# Designing a minibinder against a Zer-1-like leucine-rich repeat protein

The target was the Zer-1-like leucine-rich repeats region domain-containing protein of *Trichonephila clavata*.

Target sequence: MPVEDNTVSAVCKCLQHLQELILFNQQKIDKCIIEIFQLQNLVKLDLSYCRNISQFSYQEAVLDLKTVNLKYLILTNATISDADLFKLLKCNQNIRHLEVSSTCISNKTLNMICKNLLLLECLILSSCSEISDSGLTGEFENYFDSLTPTPLSNLKYLTELYLSQNSLITNESCIKAIQFPKLETLFLNNCPGLILSEEFKSKLKMQNPCLHDFNISN

Starting binder sequence: MRLEYVPEEDVERYLAEAEEDDENTRVAEIDGNYFRLTGDDSVPVRAALFALLDAGLLRAFGV

Folding the sequences together gives this model.
């Protein structure tokens, strides 16, 4: 039996001090996101594969966002717009674990993440079709982003990075941007813009001294 | 406090785990779906269960 929208809304009103809400793969919820985003004490939220939460509902929920202390946010395959994702992440800068695979996240929002979410330990961005070299390197041609280029490597606490299934990234941007003092896990599977030479793989390993779980394939 | 959706195929495993920490953890049925509630020092699981009972949410179908 699927979890219903009204059930989640009622639970959120009843348990206002909820710190962790794990509610993955729910296809009958939508407007309850408005109530979820009123939970002031929430530090962990998993809404992965909740594919029927409308962009309108997310937009309404972020207008008066009270959920501002997130440390773990899982939105894999969510319908949230890039603009609303930007707002949500900008208000939750203490996030340590972020999963936004299969979303419409933009290079602009990724750049904001690299500038502001400095405590990130795990970043999962697989299958994000809008992400390209500019998002990794922070090198934009517009006036604002070009004035303050911030590459992915600015995330000094990162231990896990997942970039699989991203068709617009190339060897050059990976070499420029994937350099982390603590990175242990790197996924770059099925990225058609990559040429998988031993030289490329060796450079990435050399740039990342703690890397021991390295997954790269066509 | 934590609220976690429990898929039906996992309910028996989650119930066994809750028995090991019966002061802090309960599996509850809310509107025909199973959830694991885990309390803390600020919000004990019994307080959350009472709030859900008082709201009529634990007496939905299958409770």
């Amino acid at each position: 039996m699927p979890v219903e929208d009204n059930t989640v809304s009622a639970v959120c009103k009843c348990l206002q001090h909820l710190q962790e809400l794990i509610l993955f793969n729910q296809q009958k919820i939508d407007k309850c996101i408005i109530e979820i985003f009123q939970l002031q004490n929430l530090v962990k939220l998993d809404l992965s594969y909740c594919r029927n939460i409308s962009q309108f509902s997310y937009q309404e929920a972020v207008l008066d966002l009270k959920t501002v202390n997130l440390k773990y946010l899982i939105l894999t395959n969510a319908t949230i717009s890039d603009a609303d994702l930007f707002k949500l992440l900008k208000c939750n800068q203490n996030i340590r674990h972020l999963e936004v695979s299969s979303t419409c996240i933009s290079n602009k929002t990724l750049n904001m993440i690299c500038k502001n979410l400095l405590l990130l330990e795990c970043l999962i961005l697989s299958s994000c079709s809008e992400i390209s070299d500019s998002g990794l390197t922070g090198e934009f041609e517009n006036y604002f982003d070009s004035l303050t280029p911030t590459p992915l490597s600015n995330l000094k606490y990162l231990t896990e990075l997942y970039l699989s299934q991203n068709s617009l990234i190339t060897n050059e941007s990976c070499i420029k941007a994937i350099q982390f003092p603590k990175l242990e896990t790197l996924f770059l599977n099925n990225c058609p813009g990559l040429i998988l030479s031993e030289e490329f793989k060796s450079k990435l390993k050399m740039q990342n001294p703690c890397l021991h779980d390295f997954n790269i394939s066509n | 406090m934590r609220l976690e959706y429990v898929p039906e195929e996992d309910v028996e495993r989650y119930l066994a785990e809750a028995e090991e920490d019966d002061e802090n953890t309960r599996v509850a049925e809310i509107d025909g779906n199973y959830f694991r509630l885990t309390g803390d020092d600020s919000v004990p699981v019994r307080a959350a269960l009472f709030a859900l009972l008082d709201a009529g949410l634990l007496r939905a179908f299958g409770v």

All structures and effects on binding came from computational prediction, and none was measured.

## Mutant 1

The binder mutations Glu4Asp, Leu37Phe and Leu57Ala reduced predicted affinity, so the starting design remained the baseline. Leu57, in a binder loop, had packed against Ala10 and Val11 of a target helix, whereas alanine only grazed Ala10. Asp4 kept the contact with target Ile22, and Phe37 stayed marginal. Lost hydrophobic packing at position 57 was a plausible cause, despite new contacts with that helix elsewhere.

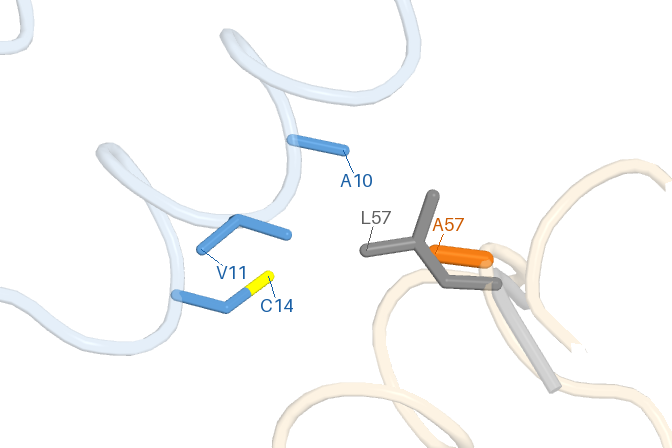
Leu57Ala with target Ala10, Val11 and Cys14, showing the old side chain in gray, the new in orange and target residues in blue. Each close-up shows one of several predicted models, with close polar atoms joined by dashes; only those that persist from model to model count as bonds in the text.

## Mutant 2

Carrying Tyr5Phe, Asn33Ala and Val43Glu, the binder underperformed the baseline in predicted binding. Tyr5, on the binder's first strand, had packed against target Val3, Leu23, Phe24 and Gln26. Phenylalanine kept the backbone hydrogen bond to target Ile22 but let go of Leu23 and Phe24. Ala33 loosened the contact with target Val3, and Glu43 lost valine's light touch on target His17. Any of these could have contributed.

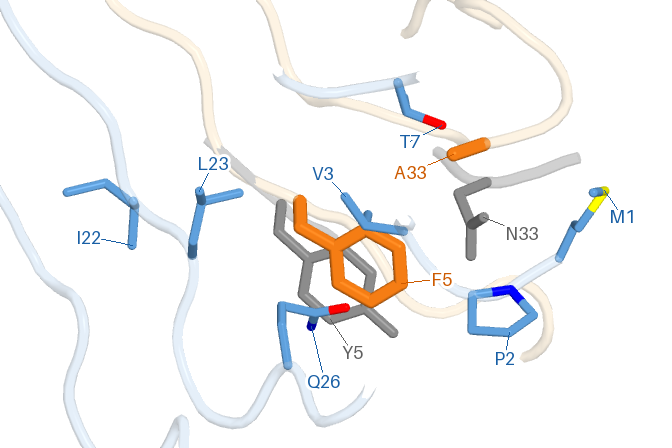
Tyr5Phe and Asn33Ala with target residues including Val3, Thr7, Leu23 and Gln26.

## Mutant 3

Once Leu15Lys, Asp22Gly and Asn33Ala were in the sequence, predicted affinity was higher, and this became the baseline. Binder positions 15 and 22 made no steady target contact, while Ala33 packed on target Val3 as asparagine had. A methyl group is a reasonable neighbor for valine, but Asn33Ala had also appeared in the weaker mutant 2, and the contacts did not explain the gain.

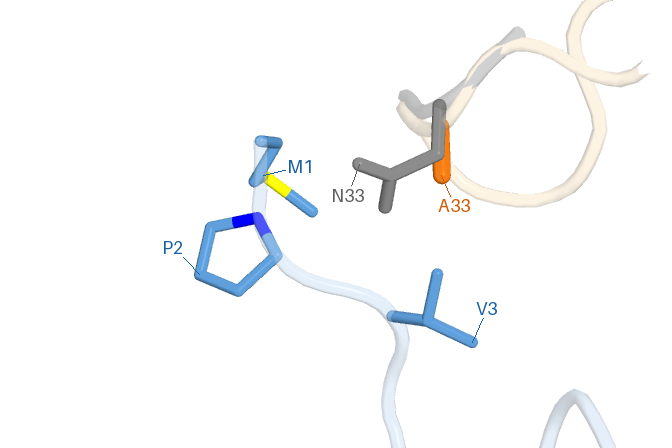
Asn33Ala with target Met1, Pro2 and Val3.

## Mutant 4

Tyr5Phe, Pro44Glu and Phe61Trp were together about neutral for predicted affinity, and the baseline stood. Phe5 again held target Val3 and Gln26 while releasing Leu23 and Phe24; the other two positions made no steady target contact. The tyrosine hydroxyl therefore seemed dispensable.

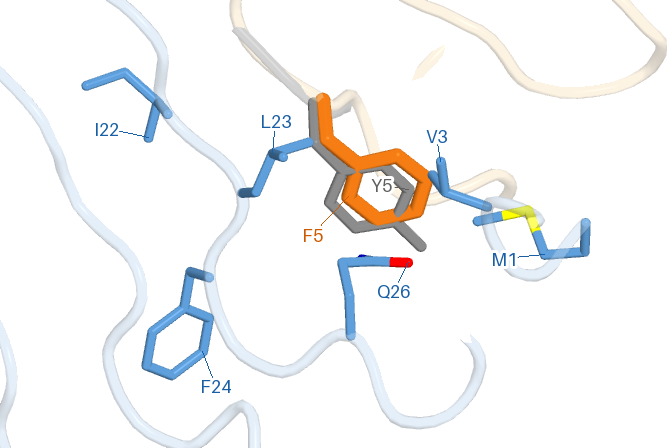
Tyr5Phe with target residues including Val3, Leu23, Phe24 and Gln26.

## Mutant 5

With Tyr5Phe, Glu23Pro and Leu53Arg, the binder roughly matched the baseline in modelled binding and was not kept. This time Phe5 retained all of tyrosine's contacts, suggesting that its reach to target Leu23 and Phe24 varied between models. Binder positions 23 and 53 stayed out of the interface.

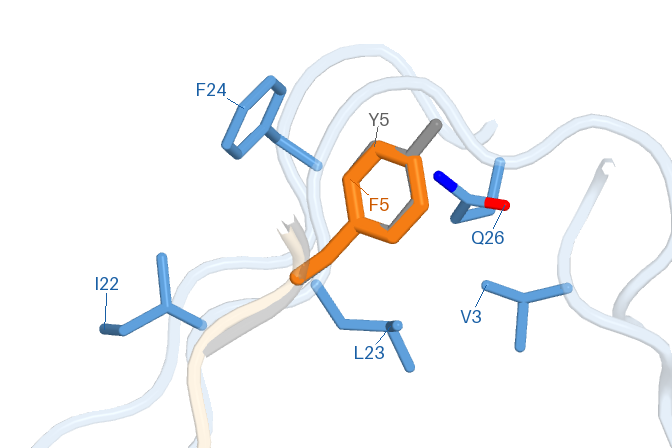
Tyr5Phe with target Val3, Ile22, Leu23, Phe24 and Gln26.

## Mutant 6

After Leu3Phe, Tyr5His and Gly32Leu, predicted affinity was far lower. Binder Leu3 had packed on target Leu18 and Leu21, and phenylalanine added Val11 and Leu15. His5 hydrogen-bonded to target Gln26 but lost Leu23 and Phe24. Leu32 packed on target Met1, while neighboring Ala33 lost target Val3. The new contacts evidently did not compensate; crowding at position 3, a more polar ring at 5 or lost glycine flexibility could each have been responsible.

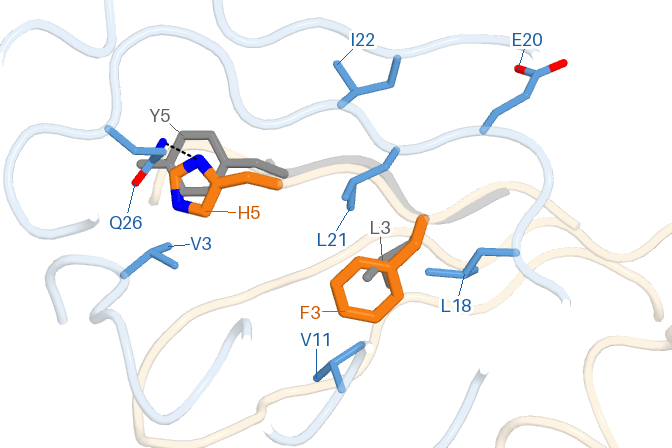
Leu3Phe and Tyr5His with target residues including Val11, Leu18, Leu21 and Gln26.

## Mutant 7

The mutations Glu8Asp, Ala51Met and Leu57Ser weakened predicted binding. Asp8 preserved a hydrogen bond to the backbone of target Met1, and Met51 only brushed target Cys14 and Leu15, as alanine had. Small, polar Ser57 gave up leucine's packing on target Ala10 and Val11. Together with mutant 1, this suggested that the patch needed a sizeable hydrophobic partner.

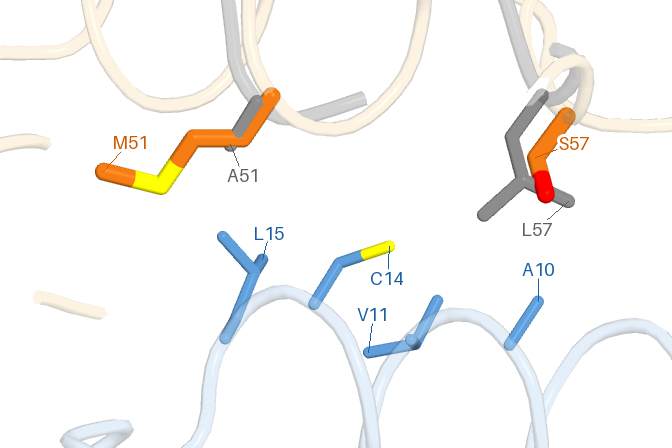
Leu57Ser and Ala51Met with target Ala10, Val11, Cys14 and Leu15.

## Mutant 8

The binder bearing Tyr5Phe and Val43Glu fell short of the baseline in predicted binding. Phe5 lost target Leu23 and Phe24, and Glu43 no longer touched target His17. Because Tyr5Phe had been tolerated in mutants 4 and 5, suspicion fell on Val43Glu, shared with mutant 2. So faint a contact hardly explained the loss, and the charge may instead have disturbed the binder's second helix.

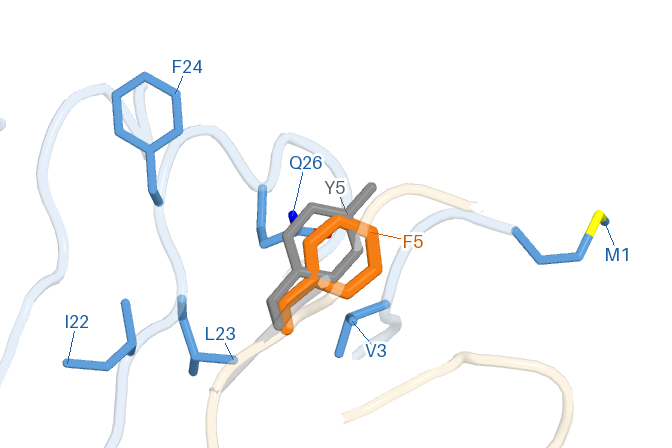
Tyr5Phe with target residues including Val3, Ile22, Leu23 and Phe24.

## Mutant 9

With Tyr5Trp and Phe50Glu in place, predicted affinity rose, and both entered the baseline. Trp5 packed on target Val3, Phe24 and Gln26 and kept the backbone bond to Ile22, though it lost Leu23. Binder Ile30 gained packing on target Val11, while binder Pro7 lost Phe24. The broad indole may have suited this largely nonpolar surface, but its effect could not be separated from that of Glu50, which made no steady target contact.

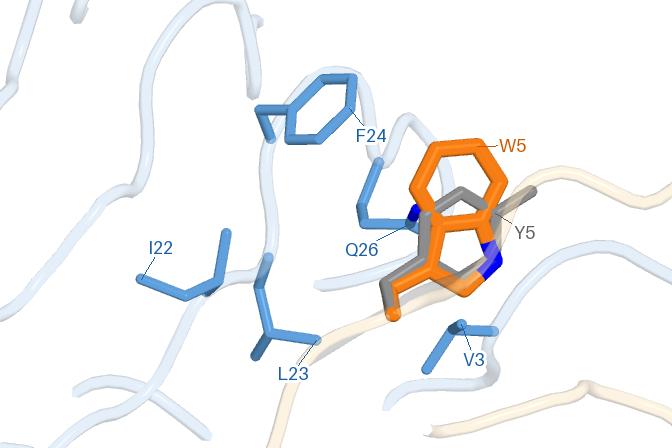
Tyr5Trp with target Val3, Ile22, Leu23, Phe24 and Gln26.

## Mutant 10

Trp5Met, Leu52Trp and Leu57Ala sharply reduced predicted affinity. The complex could not be modelled with confidence, so the new contacts were unknown. The mutations had simultaneously removed the ring at position 5, enlarged the residue lying against target Cys14 and Leu15, and shortened the one covering target Ala10 and Val11.

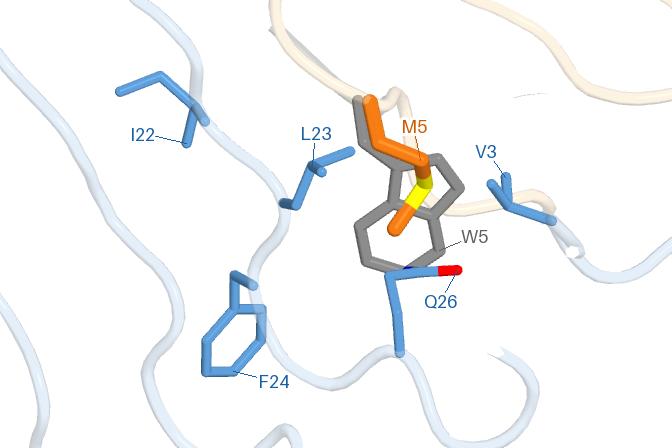
Trp5Met with target Val3, Ile22, Leu23, Phe24 and Gln26.

## Mutant 11

Carrying Met1Ser and Asp40Lys, the binder was predicted to bind less well than the baseline. Ser1 kept the backbone hydrogen bonds to target Gln19 and Glu20 but lost methionine's packing on target Leu18. Lys40 formed a salt bridge with target Glu20, and binder Asp41 gained a hydrogen bond to Gln19. Such polar contacts compete with water and perhaps could not repay the lost hydrophobic one.

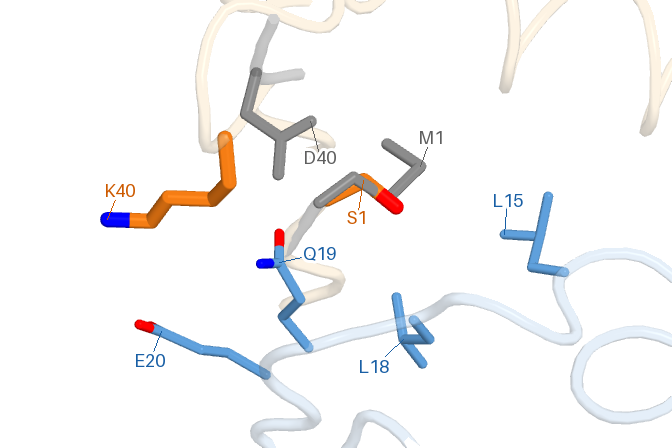
Met1Ser and Asp40Lys with target Leu15, Leu18, Gln19 and Glu20.

## Mutant 12

Once Trp5Phe and Tyr14Arg were introduced, predicted affinity was lower. Phe5 kept tryptophan's contacts and added target Leu23, and binder Pro7 regained target Phe24, so the contacts offered no explanation. Position 14, in the binder's first helix, made no steady target contact, although replacing its ring might have affected the fold.

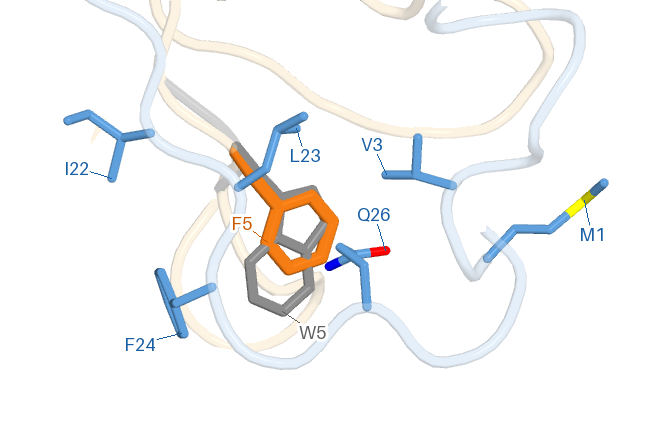
Trp5Phe with target residues including Val3, Leu23, Phe24 and Gln26.

## Mutant 13

Asp21Ala, Pro44Glu and Ala60Glu enhanced predicted affinity and were carried into the baseline. None of these positions contacted the target steadily, though binder Trp5 picked up target Leu23 and binder Ile30 lost target Val11. Alanine and glutamate generally suit helices better than aspartate and proline, so positions 21 and 44 may have steadied the fold. Pro44Glu, however, had also been part of the neutral mutant 4.

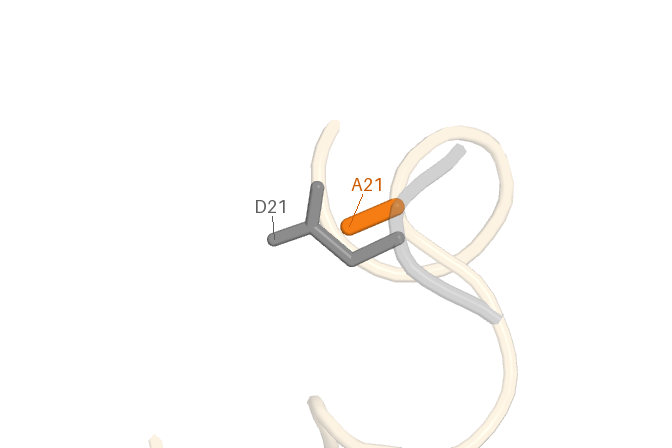
Asp21Ala, with no target residue close enough to be drawn.

## Mutant 14

With Trp5Phe, Thr25Val and Gly62Asp, the binder about equalled the baseline in predicted binding and was set aside. Phe5 reproduced tryptophan's contacts, and positions 25 and 62 made no steady contact. This cast suspicion on Tyr14Arg in mutant 12, and cautioned against crediting tryptophan alone for mutant 9.

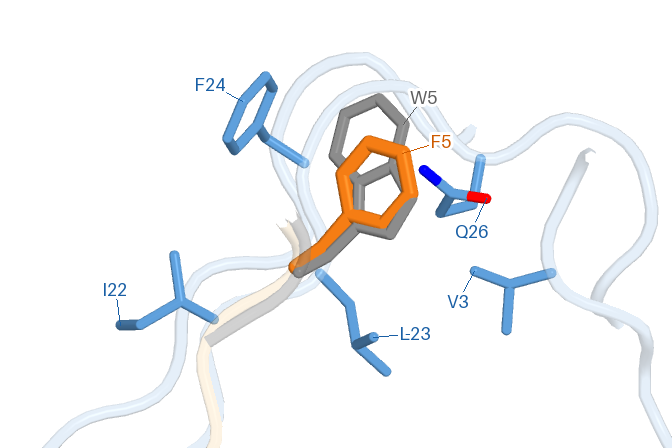
Trp5Phe with target Val3, Ile22, Leu23, Phe24 and Gln26.

## Mutant 15

After Leu3Phe, Glu8His and Leu52Lys, predicted affinity dropped steeply. Phe3 again reached target Val11 and Leu15, and His8 lost a faint contact with target Met1. Lys52 packed on target Cys14 in place of Leu15, bringing a charge to a hydrophobic patch. Binder Asp31, Ala33 and Leu57 all lost packing. Both mutants containing Leu3Phe had fared very poorly, suggesting that the ring disturbed the fit, though it was never tested alone.

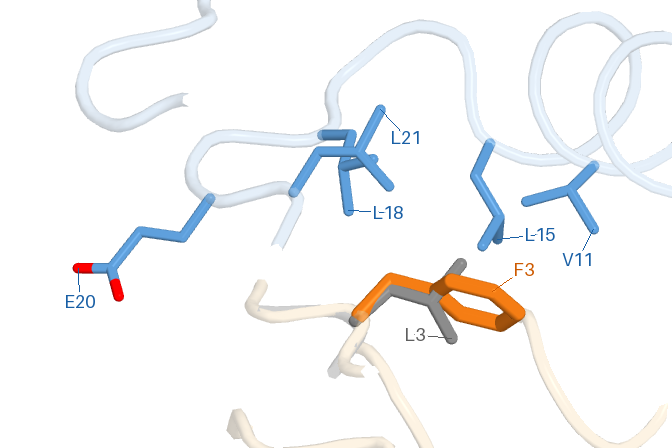
Leu3Phe with target Val11, Leu15, Leu18, Glu20 and Leu21.

## Mutant 16

Glu23Pro and Arg26Gln had little effect on predicted affinity, and the baseline was unchanged. These positions, in a binder loop and the second strand, made no steady target contact before or after, consistent with their tolerance.

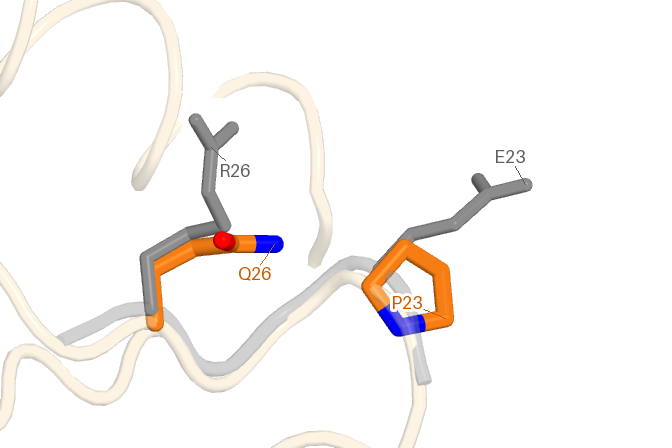
Glu23Pro and Arg26Gln, with no target residue near enough to be drawn.

## Mutant 17

The binder carrying Glu4Asp and Ala48Val trailed the baseline in predicted binding. Asp4 still packed on target Ile22, and Val48 turned a marginal contact with target Leu15 into packing, so the contacts did not explain the loss. Aspartate is a poor strand former, which could also have mattered in mutant 1, and valine suits a helix less well than alanine.

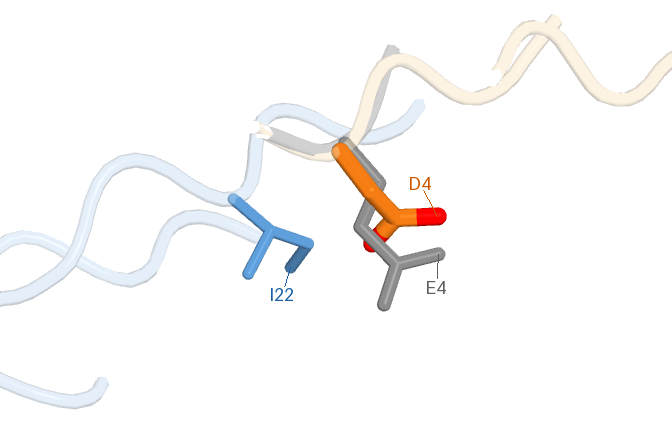
Glu4Asp with target Ile22.

## Mutant 18

With Leu3Ser, Ala48Leu and Leu52Phe in the sequence, predicted affinity was far lower, and no reliable binding mode emerged. Serine removed the hydrophobic side chain that had packed on target Leu18 and Leu21, while the other mutations added bulk beside target Leu15. Either change could have disrupted the interface.

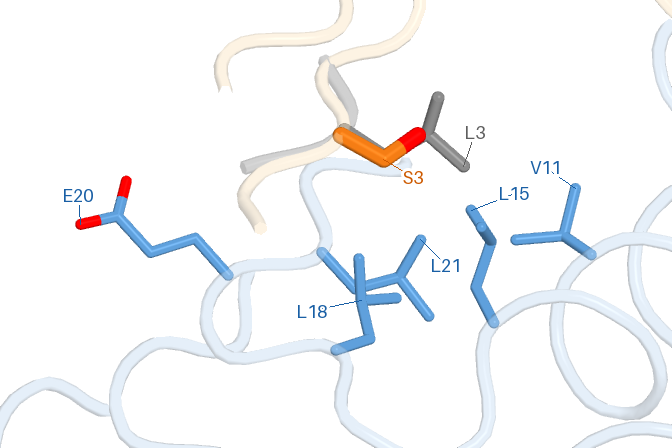
Leu3Ser with target Val11, Leu15, Leu18, Glu20 and Leu21.

## The final design

Mutant 13 was the best design, with a confidently modelled interface and far better predicted binding than the start. It carried Tyr5Trp, Leu15Lys, Asp21Ala, Asp22Gly, Asn33Ala, Pro44Glu, Phe50Glu and Ala60Glu, of which only Trp5 and Ala33 contacted the target steadily.

Final binder sequence: MRLEWVPEEDVERYKAEAEEAGENTRVAEIDGAYFRLTGDDSVEVRAALEALLDAGLLREFGV

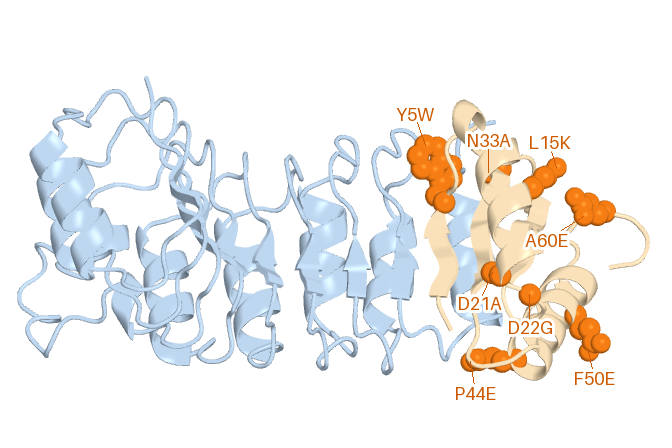
The final complex, with the target in pale blue, the binder in pale orange and side chains differing from the start as orange spheres.

## What this target wants from a binder

The predictions favored a binder strand, residues 1 to 5, hydrogen-bonded through its backbone to target Gln19, Glu20 and Ile22. Along it, they favored methionine at 1 against target Leu18, leucine at 3 against Leu18 and Leu21, and glutamate at 4 beside Ile22. Position 5 suited a large aromatic ring over target Val3, Leu23, Phe24 and Gln26, with tryptophan retained and phenylalanine often comparable.

Beyond the strand, the favored design placed Leu52 on target Leu15 and Leu57 on target Ala10 and Val11. Binder Asp31 hydrogen-bonded to target Thr7, Gly32 bonded to the backbone of target Met1, and Ala33 and Phe35 covered target Val3.

The predictions disfavored mutants that replaced the leucines at 3, 52 or 57, or that introduced serine at 1, histidine or methionine at 5, aspartate at 4 or glutamate at 43. Because mutations always came in groups, these individual preferences remained inferences. Extra contacts alone did not ensure better predicted binding, and every gain preserved the hydrophobic anchors while also changing residues outside the interface.